# Antibody recognition of a histone deacetylase interacting domain-containing protein

The target was a histone deacetylase interacting domain-containing protein from Basidiomycota.

Target sequence: MATLNVKDALSYLDQVKVQFAEHPDVYNRFLDIMKDFKSQTIDTPGVIERVSTLFRGHPSLIQGFNTFLPPGYRIERPAALASPAQSTG

Starting antibody Fv, numbered sequentially along each chain: VH: QVQLQQPGAELVRPGASVKLSCKASGYTFTDFYINWFKQRPDQGLEWIGRIDPEDGNTHYNQKFKDKAILTVDRSSSTAYMQLSSLTSEDSAVYYCTRQPIKDFTEDYFDYWGQGTSVTVSS VL: DVVMTQTPLSLPVSLGDQASISCRSSQTSLFMEHLLHLHWYLQKPGQSPKLLIYKTLYRYSGVPDRFSGSGSGTDFTLKISRVEAEDLGVYFCSQAGTTPPTFGGGTKLEIK

Co-folded model of the target and the binder:
């Protein structure tokens, strides 16, 4: 199967940081969502909702986040954000 | 120097309670969870729970929710675990260890106390 | 709970041998597929655990380069290229990607 490794995960986190370089509050909120999940302050549906909201307008980041979700918890709504006008690149 | 200081041993009677301490030094106490582990001879490590020293929020292993109470005293940078209704099954070495709060990618336990050996004996 | 299964339970070696310890996770966590939450510890008799390898791959400060980690999916490996006397003890893998954090049952590295 896919040979994902630690470097792939760290590369995604760097992608998020770079995407929001002009909005570090957004990046910090992402880190807070992850901390809350690991402490069980929120559950997996809560993570999905908060990440989807936080990354609204950034479908590639939402799809990239799916690689961190266990089987059965994939975010399925990026199709609306991947309209033909957005998918030419 | 980061240190988590625990007393070496406690001898207690069945049915009693004991309060174990874990004094932190050499770092900002509120930047790290304090986690507690139980280890019986020839056994692996079993997670009891963790406490956030900033606000006192706790998370417990379901197995220990009626056995352990975690608290902190921020003024002395000390975490505590009270074990109640002790039986011989509670005889073990108990460790405290720290875990970073802010960086979710740094969730390993890098500094451990030396452990407190609890012996429950009638 | 995520069960971490280590093999072997006991690994007798001669000094200078290569050693390889396996760890398997019973399920994935939020980040387990990306190996961020798999760590290795060494516990010597009478001592607390000491961190060796974090995030599957990285040696903690002061850990000799004869230790290396690898893994993918749910399968993880710790290797020691040339065992020295100071390496003897019980090795644990752990996951911390979901609560409760869990440890493997341990692998005792001992002299033949």
């Amino acid at each position: 199967m896919a040979t994902l490794n630690v470097k792939d995960a760290l590369s995604y986190l760097d992608q998020v940081k770079v995407q929001f370089a002009e909005h570090p509050d957004v990046y910090n909120r992402f880190l807070d969502i992850m901390k809350d999940f690991k402490s069980q302050t929120i559950d997996t549906p809560g993570v999905i909702e908060r990440v989807s909201t936080l990354f609204r307008g950034h479908p590639s980041l939402i799809q990239g986040f799916n690689t961190f979700l266990p089987p059965g918890y994939r975010i399925e709504r990026p199709a609306a954000l991947a309209s033909p006008a957005q998918s030419t690149g | 120097q980061v240190q988590l200081q625990q007393p070496g041993a406690e001898l207690v009677r069945p049915g009693a309670s004991v309060k174990l301490s874990c004094k932190a030094s050499g770092y900002t106490f509120t930047d790290f969870y304090i986690n507690w582990f139980k280890q019986r001879p020839d056994q692996g490590l079993e997670w009891i729970g963790r406490i956030d020293p900033e606000d006192g929020n706790t998370h417990y292993n379901q197995k220990f929710k009626d056995k352990a109470i975690l608290t902190v005293d921020r003024s002395s940078s000390t975490a505590y675990m009270q074990l109640s209704s002790l039986t011989s099954e509670d005889s073990a070495v108990y460790y405290c260890t720290r875990q970073p709060i802010k960086d979710f990618t740094e969730d390993y336990f890098d500094y451990w106390g030396q452990g407190t050996s609890v012996t429950v004996s009638s | 709970d995520v069960v971490m299964t280590q093999t072997p339970l006991s690994l007798p070696v001669s000094l200078g041998d290569q050693a390889s310890i396996s760890c398997r996770s019973s399920q994935t966590s939020l980040f387990m597929e990306h190996l961020l939450h798999l760590h290795w510890y060494l516990q010597k008799p009478g001592q607390s655990p000491k961190l060796l390898i974090y995030k599957t791959l990285y040696r903690y400060s002061g850990v000799p380069d004869r230790f290396s980690g690898s893994g993918s999916g749910t399968d993880f490996t710790l290797k020691i290229s040339r065992v020295e006397a100071e390496d003897l003890g019980v090795y644990f893998c752990s996951q911390a990607g979901t609560t409760p954090p869990t440890f493997g049952g341990g692998t005792k590295l001992e002299i033949k």

All structures and binding outcomes described here are computational predictions, not experimental measurements.

## The hypervariable loops of both chains

The first trial, H:Y33R + L:L30A + L:F31Y, ranked lower than the starting design, which remained the working design. (H: and L: mark the antibody's heavy and light chains; unprefixed residues belong to the target.) H:Tyr33 had only grazed Lys35, but L:Leu30 had packed against Phe37 and Leu69, and L:Phe31 against Met34 and Phe68. The variant could not be placed reliably. Shrinking one nonpolar side chain and adding a hydroxyl to its neighbor may have spoiled the fit to this oily patch, though no single mutation could be blamed.

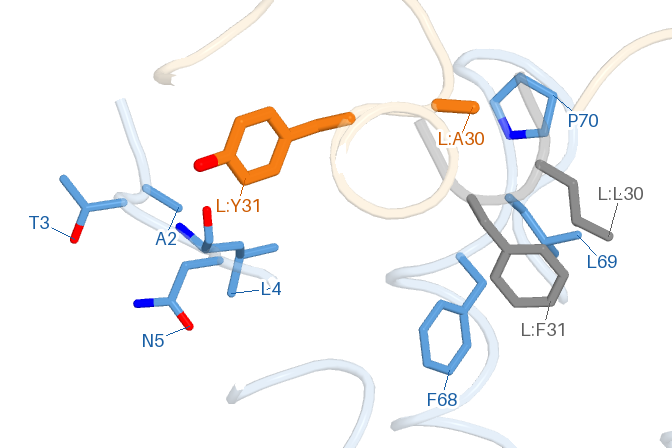
L:L30A + L:F31Y superimposed on the earlier pose near Phe68, Leu69 and Pro70, with old side chains gray, new ones orange and target residues blue. Each close-up shows one of several predicted models, with close polar atoms joined by dashes; a bond that most other predictions lack is treated as absent in the text.

L:T56V was predicted to be neutral and was not kept. The threonine in CDR-L2 had brushed Val6, and the valine packed against it. Trading a hydroxyl for a methyl group suited that nonpolar partner, but apparently added too little to matter.

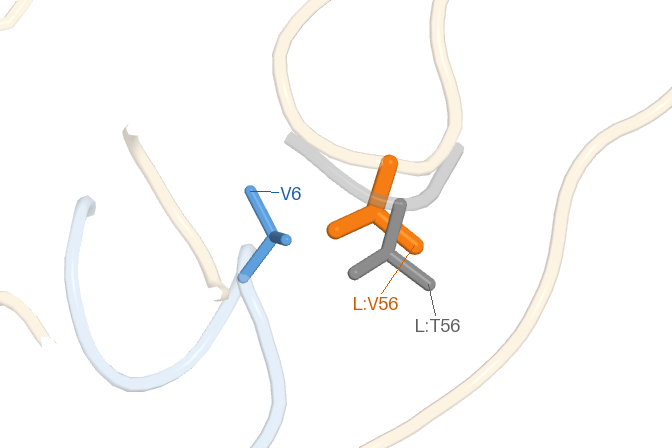
L:T56V beside the target's Val6.

With H:F104N + L:L30Y, computed binding went down, and the pair was discarded. H:Phe104, in CDR-H3, had lain against Leu13, Leu31, Met34 and Lys38, with a backbone hydrogen bond to Lys38. A small, polar asparagine would cover that surface poorly, and tyrosine may have been too bulky in place of L:Leu30. Both explanations remained conjecture, since the variant had no dependable pose.

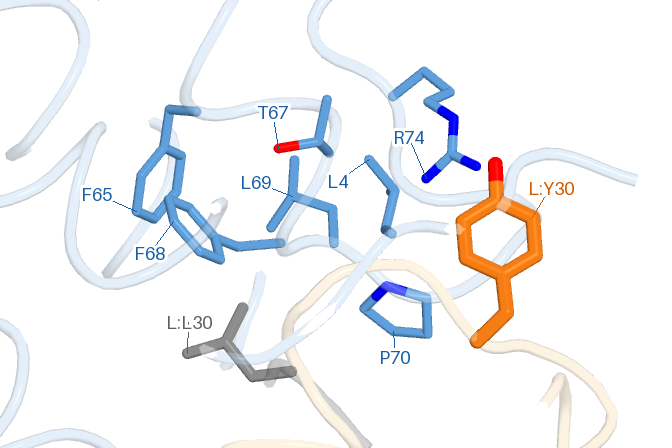
L:L30Y superimposed on the earlier pose near Phe65, Phe68 and Leu69.

## CDR-L3 and the other light-chain loops

L:T98R ranked higher and became the working design. The threonine in CDR-L3 had made no consistent contact, whereas the arginine hydrogen-bonded to the backbone of Phe37 and packed against Phe37 and Gln40. Its length probably let it reach the end of the target helix, where exposed carbonyl oxygens make good partners for a guanidinium group.

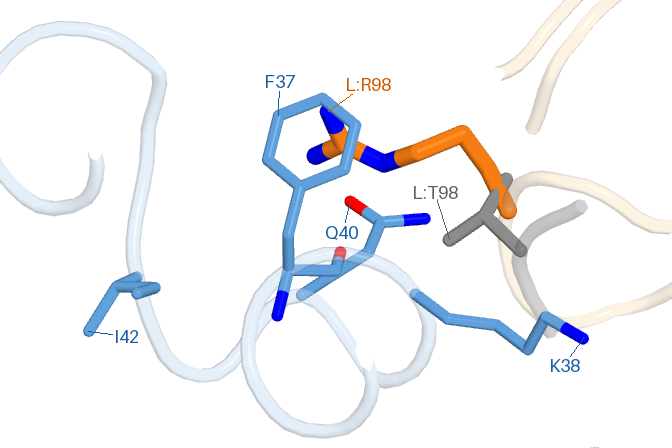
L:T98R near Phe37, Lys38, Gln40 and Ile42, with the old binder superimposed on the new pose.

The next trial, L:L30K + L:Y58F, was predicted to be deleterious and was dropped. Where L:Leu30 had packed on Phe37 and Leu69, the lysine merely skimmed Phe68. Removing the hydroxyl of L:Tyr58 preserved its contact with Leu10 but not with Val6, and L:Met32 left Ala9. A charge in a nonpolar site was a plausible cause, although the other mutation may have contributed.

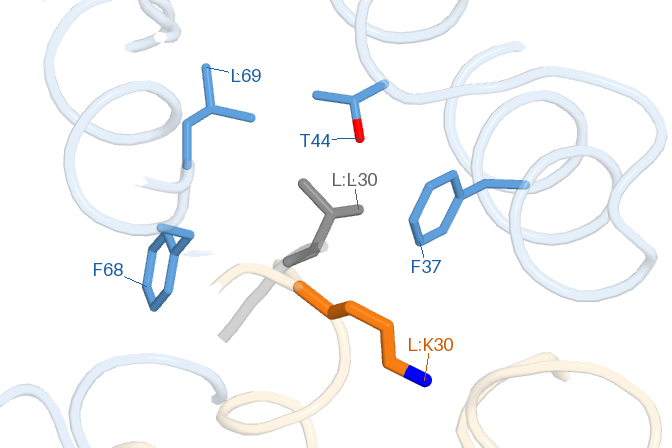
L:L30K with Phe37, Thr44, Phe68 and Leu69.

L:A96N left computed binding about level, so the alanine stayed. It had scarcely reached Lys38, while the asparagine formed a hydrogen bond to that residue involving backbone atoms. However, H:Phe104 lost its own bond to Lys38, the like-charged H:Arg50 came close to the lysine, and L:Leu30 and L:Met32 lost packing. The gain and the losses seemed to cancel.

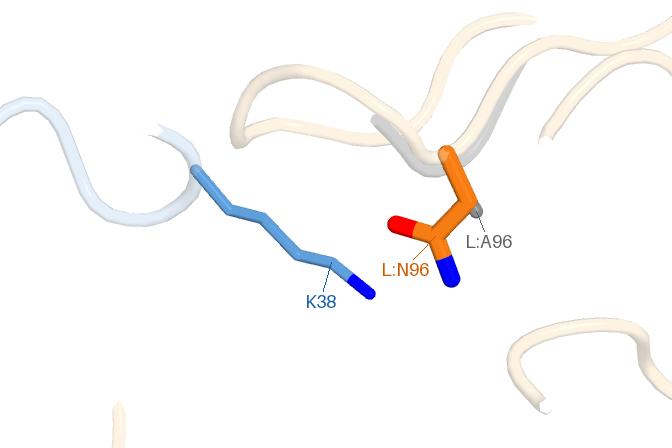
L:A96N beside the target's Lys38.

L:L57Y made the antibody less likely to bind, by the model, and was set aside. The tyrosine kept the leucine's contact with Val6 and added Asn5, yet L:Leu30 parted from Leu69 and L:Met32 from Ala9. The larger ring may have nudged CDR-L1, although the same losses had accompanied the neutral L:A96N and so did not fully explain the result.

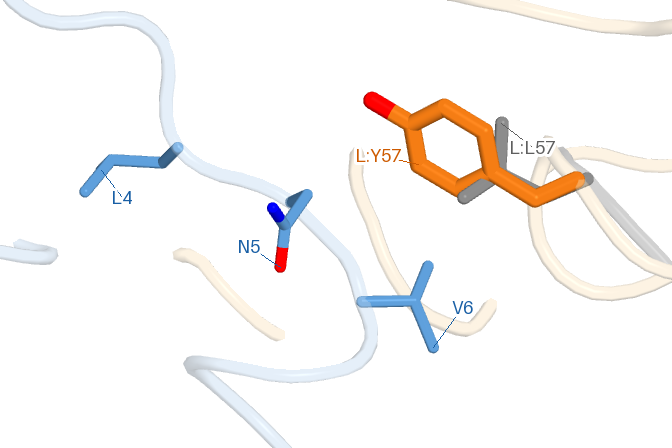
L:L57Y with Leu4, Asn5 and Val6.

L:G97F ranked lower and was not retained. The phenylalanine made no more than the glycine's glancing contact with Lys38. Around it, L:Leu30 gained Pro70, L:Leu57 gained Lys7 and L:Ala96 bonded to Lys38, while H:Phe104 lost its hydrogen bond and L:Met32 and L:Tyr58 lost packing. The ring perhaps disturbed CDR-L3 without finding a surface of its own to cover.

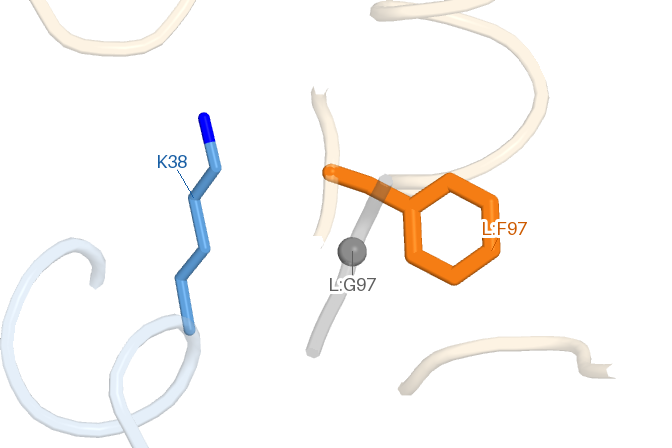
L:G97F beside the target's Lys38.

## CDR-L1 and its neighboring loops

Computed binding fell sharply with L:L30D + L:L57K + L:Y58R, and the working design stood. The original residues had packed on Phe37, Leu69, Val6 and Leu10, all nonpolar, and the variant yielded no trustworthy pose. Charged groups are costly to strip of water unless they find polar partners, which probably made these replacements a poor match.

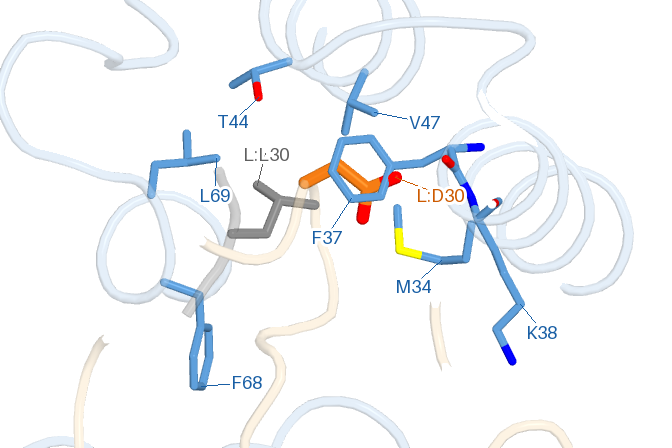
L:L30D superimposed on the earlier pose near Met34, Phe37, Phe68 and Leu69.

L:E33L raised computed binding greatly and was carried forward. Both glutamate and leucine packed against Phe37, so the likely benefit lay in presenting hydrocarbon rather than a carboxylate to the aromatic ring. The surroundings also adjusted: H:Phe104 reached Lys35, and L:Ser29 packed on and hydrogen-bonded to Thr44. The Leu69 and Ala9 contacts of L:Leu30 and L:Met32 disappeared again, evidently an affordable loss.

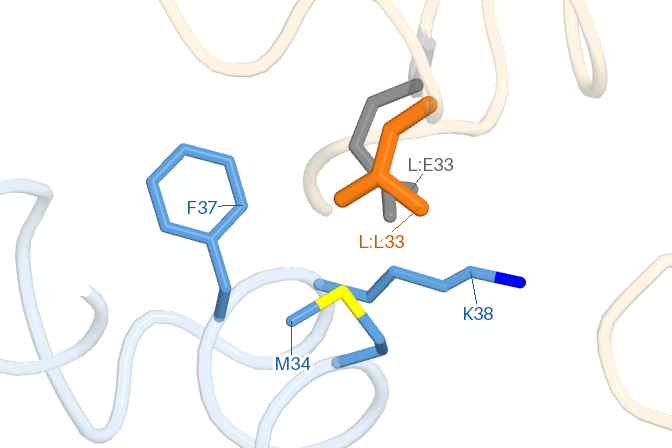
L:E33L with Met34, Phe37 and Lys38.

H:T105L + L:M32L + L:T99L was predicted to be beneficial, and all three mutations entered the working design. H:Leu105 packed on Leu10, where the threonine had only grazed Leu13. L:Leu32 kept the methionine's contact with Phe68, exchanging Tyr12, Leu13 and Phe65 for Ala9. L:Leu99 preserved the backbone hydrogen bonds to Lys38 and Gln40 and added packing on Ser39. Elsewhere, H:Phe104 traded its bond to Lys38 for packing. Better nonpolar coverage may have helped, but the credit could not be divided.

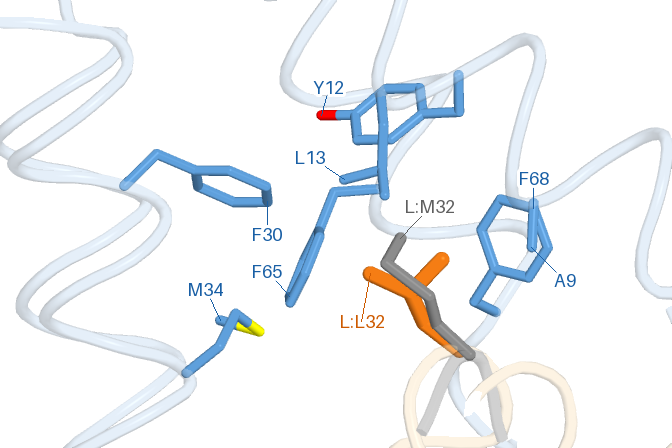
L:M32L among Ala9, Tyr12, Leu13, Phe65 and Phe68.

## CDR-L1 and the third loops of both chains

L:S29T + L:A96E + L:P100N ranked lower and was rejected. L:Ser29 had hydrogen-bonded to Thr44 and packed on Thr44, Pro70 and Tyr73; the threonine gave these up for Phe37. L:Glu96 made a backbone hydrogen bond to Lys38 but no salt bridge, and L:Asn100 lost the proline's faint contact with Gln40. Losing the serine's interactions, or the proline's rigidity, could have outweighed the new contacts.

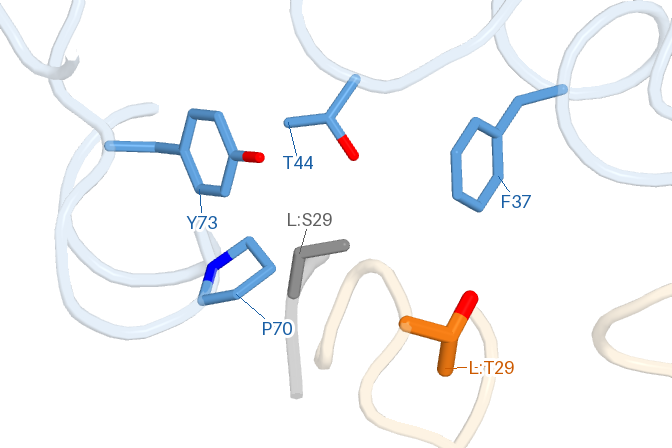
L:S29T with Phe37, Thr44, Pro70 and Tyr73.

By the model, H:F104V + L:R98S was less likely to bind, so both original residues stayed. The valine held on to Leu31, Lys35 and Lys38, even gaining a backbone hydrogen bond, but no longer reached Met34. The serine lost the arginine's bonds to the backbone of Phe37 and Ile42 and most of its packing. This fitted the earlier predicted benefit of L:Arg98, while leaving the valine's share uncertain.

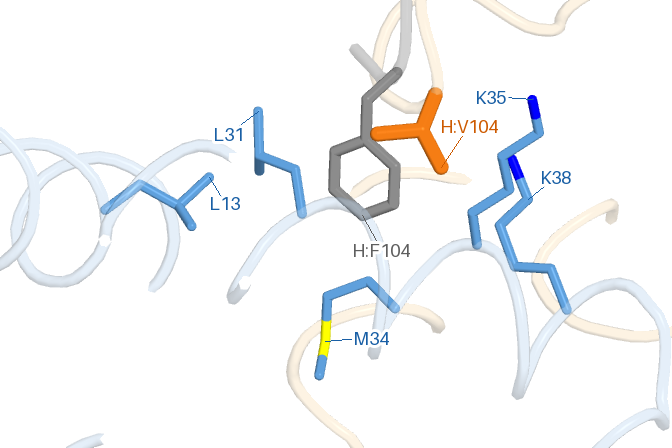
H:F104V with Leu13, Leu31, Met34, Lys35 and Lys38.

Computed binding went up with L:H37F + L:L38F, which was adopted. L:Phe37 packed on the target's Lys38 as the histidine had, perhaps offering a better partner for the lysine's hydrocarbon stem. Neither residue at L:38 made steady contact, so any effect there was presumably indirect. Nearby, L:Leu30 gained Met34, L:Leu32 gained Phe30, and H:Leu105 moved from Leu10 to Leu13, while H:Phe104 and L:Ser29 each lost some packing. The contacts did not single out a cause.

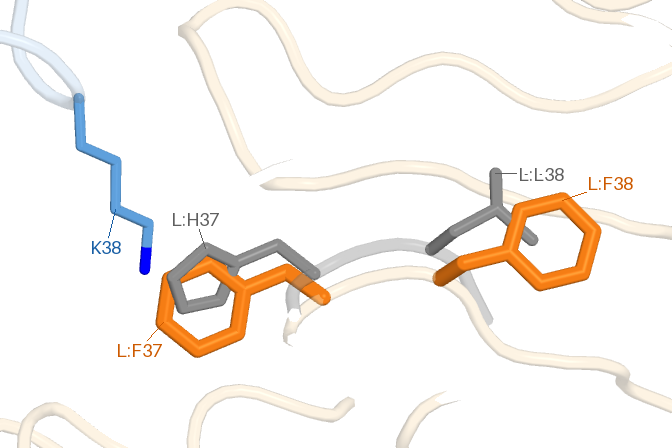
L:H37F + L:L38F near the target's Lys38.

L:L99E was predicted to be neutral, and the leucine was retained. The glutamate kept the backbone hydrogen bonds to Lys38 and Gln40 and the packing on Ser39. It also packed on Lys38, as did H:Phe104, but formed no salt bridge. Threonine, leucine and glutamate all supported the same bonds, suggesting that this position worked mainly through its backbone.

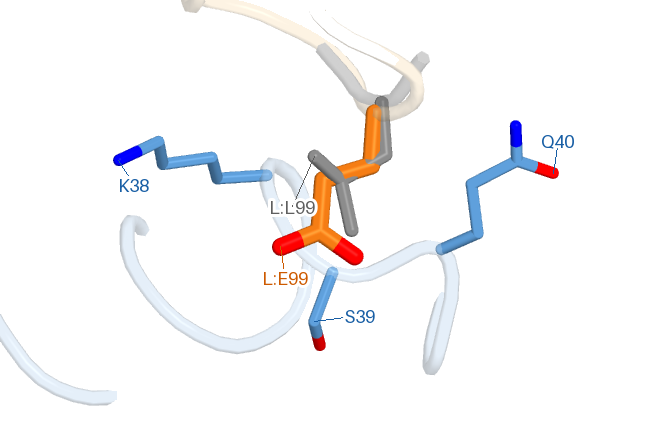
L:L99E with Lys38, Ser39 and Gln40.

## The assembled interface

The best design carried H:T105L + L:M32L + L:E33L + L:H37F + L:L38F + L:T98R + L:T99L. It ranked far higher than the start, and its interface was modelled with confidence.

Final sequence: VH: QVQLQQPGAELVRPGASVKLSCKASGYTFTDFYINWFKQRPDQGLEWIGRIDPEDGNTHYNQKFKDKAILTVDRSSSTAYMQLSSLTSEDSAVYYCTRQPIKDFLEDYFDYWGQGTSVTVSS VL: DVVMTQTPLSLPVSLGDQASISCRSSQTSLFLLHLLFFHWYLQKPGQSPKLLIYKTLYRYSGVPDRFSGSGSGTDFTLKISRVEAEDLGVYFCSQAGRLPPTFGGGTKLEIK

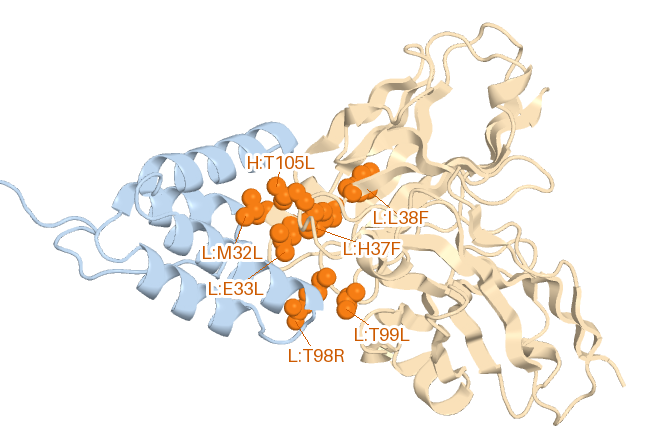
The final complex, with the target pale blue, the antibody pale orange and side chains that differ from the start as orange spheres.

The predictions favored nonpolar coverage of the target's helices. L:Leu30, L:Phe31, L:Leu32 and L:Leu33 together covered Phe30, Met34, Phe37, Phe65 and Phe68, and leucine at L:33 gave the largest predicted gain. H:Phe104 and H:Leu105 supplied bulky hydrophobic groups for Leu13, Leu31 and Met34, while L:Leu35, L:Leu36, L:Leu57 and L:Tyr58 covered Val6, Ala9 and Leu10.

Polar groups were favored where they had definite partners: a long arginine at L:98 for the backbone of Phe37 and Ile42, a small serine at L:29 for Thr44, and H:Asp107 for a salt bridge with Lys38, whose stem lay against L:Phe37. Positions L:56 and L:99 tolerated the alternatives tried.

The model disfavored aromatic bulk at L:57 and L:97 and, on the evidence of combined mutations only, smaller residues at H:104, replacement of L:Leu30, and charges facing Val6 and Leu10. Added contacts alone did not ensure a predicted gain; matching each side chain's chemistry to its patch of the target was the better guide.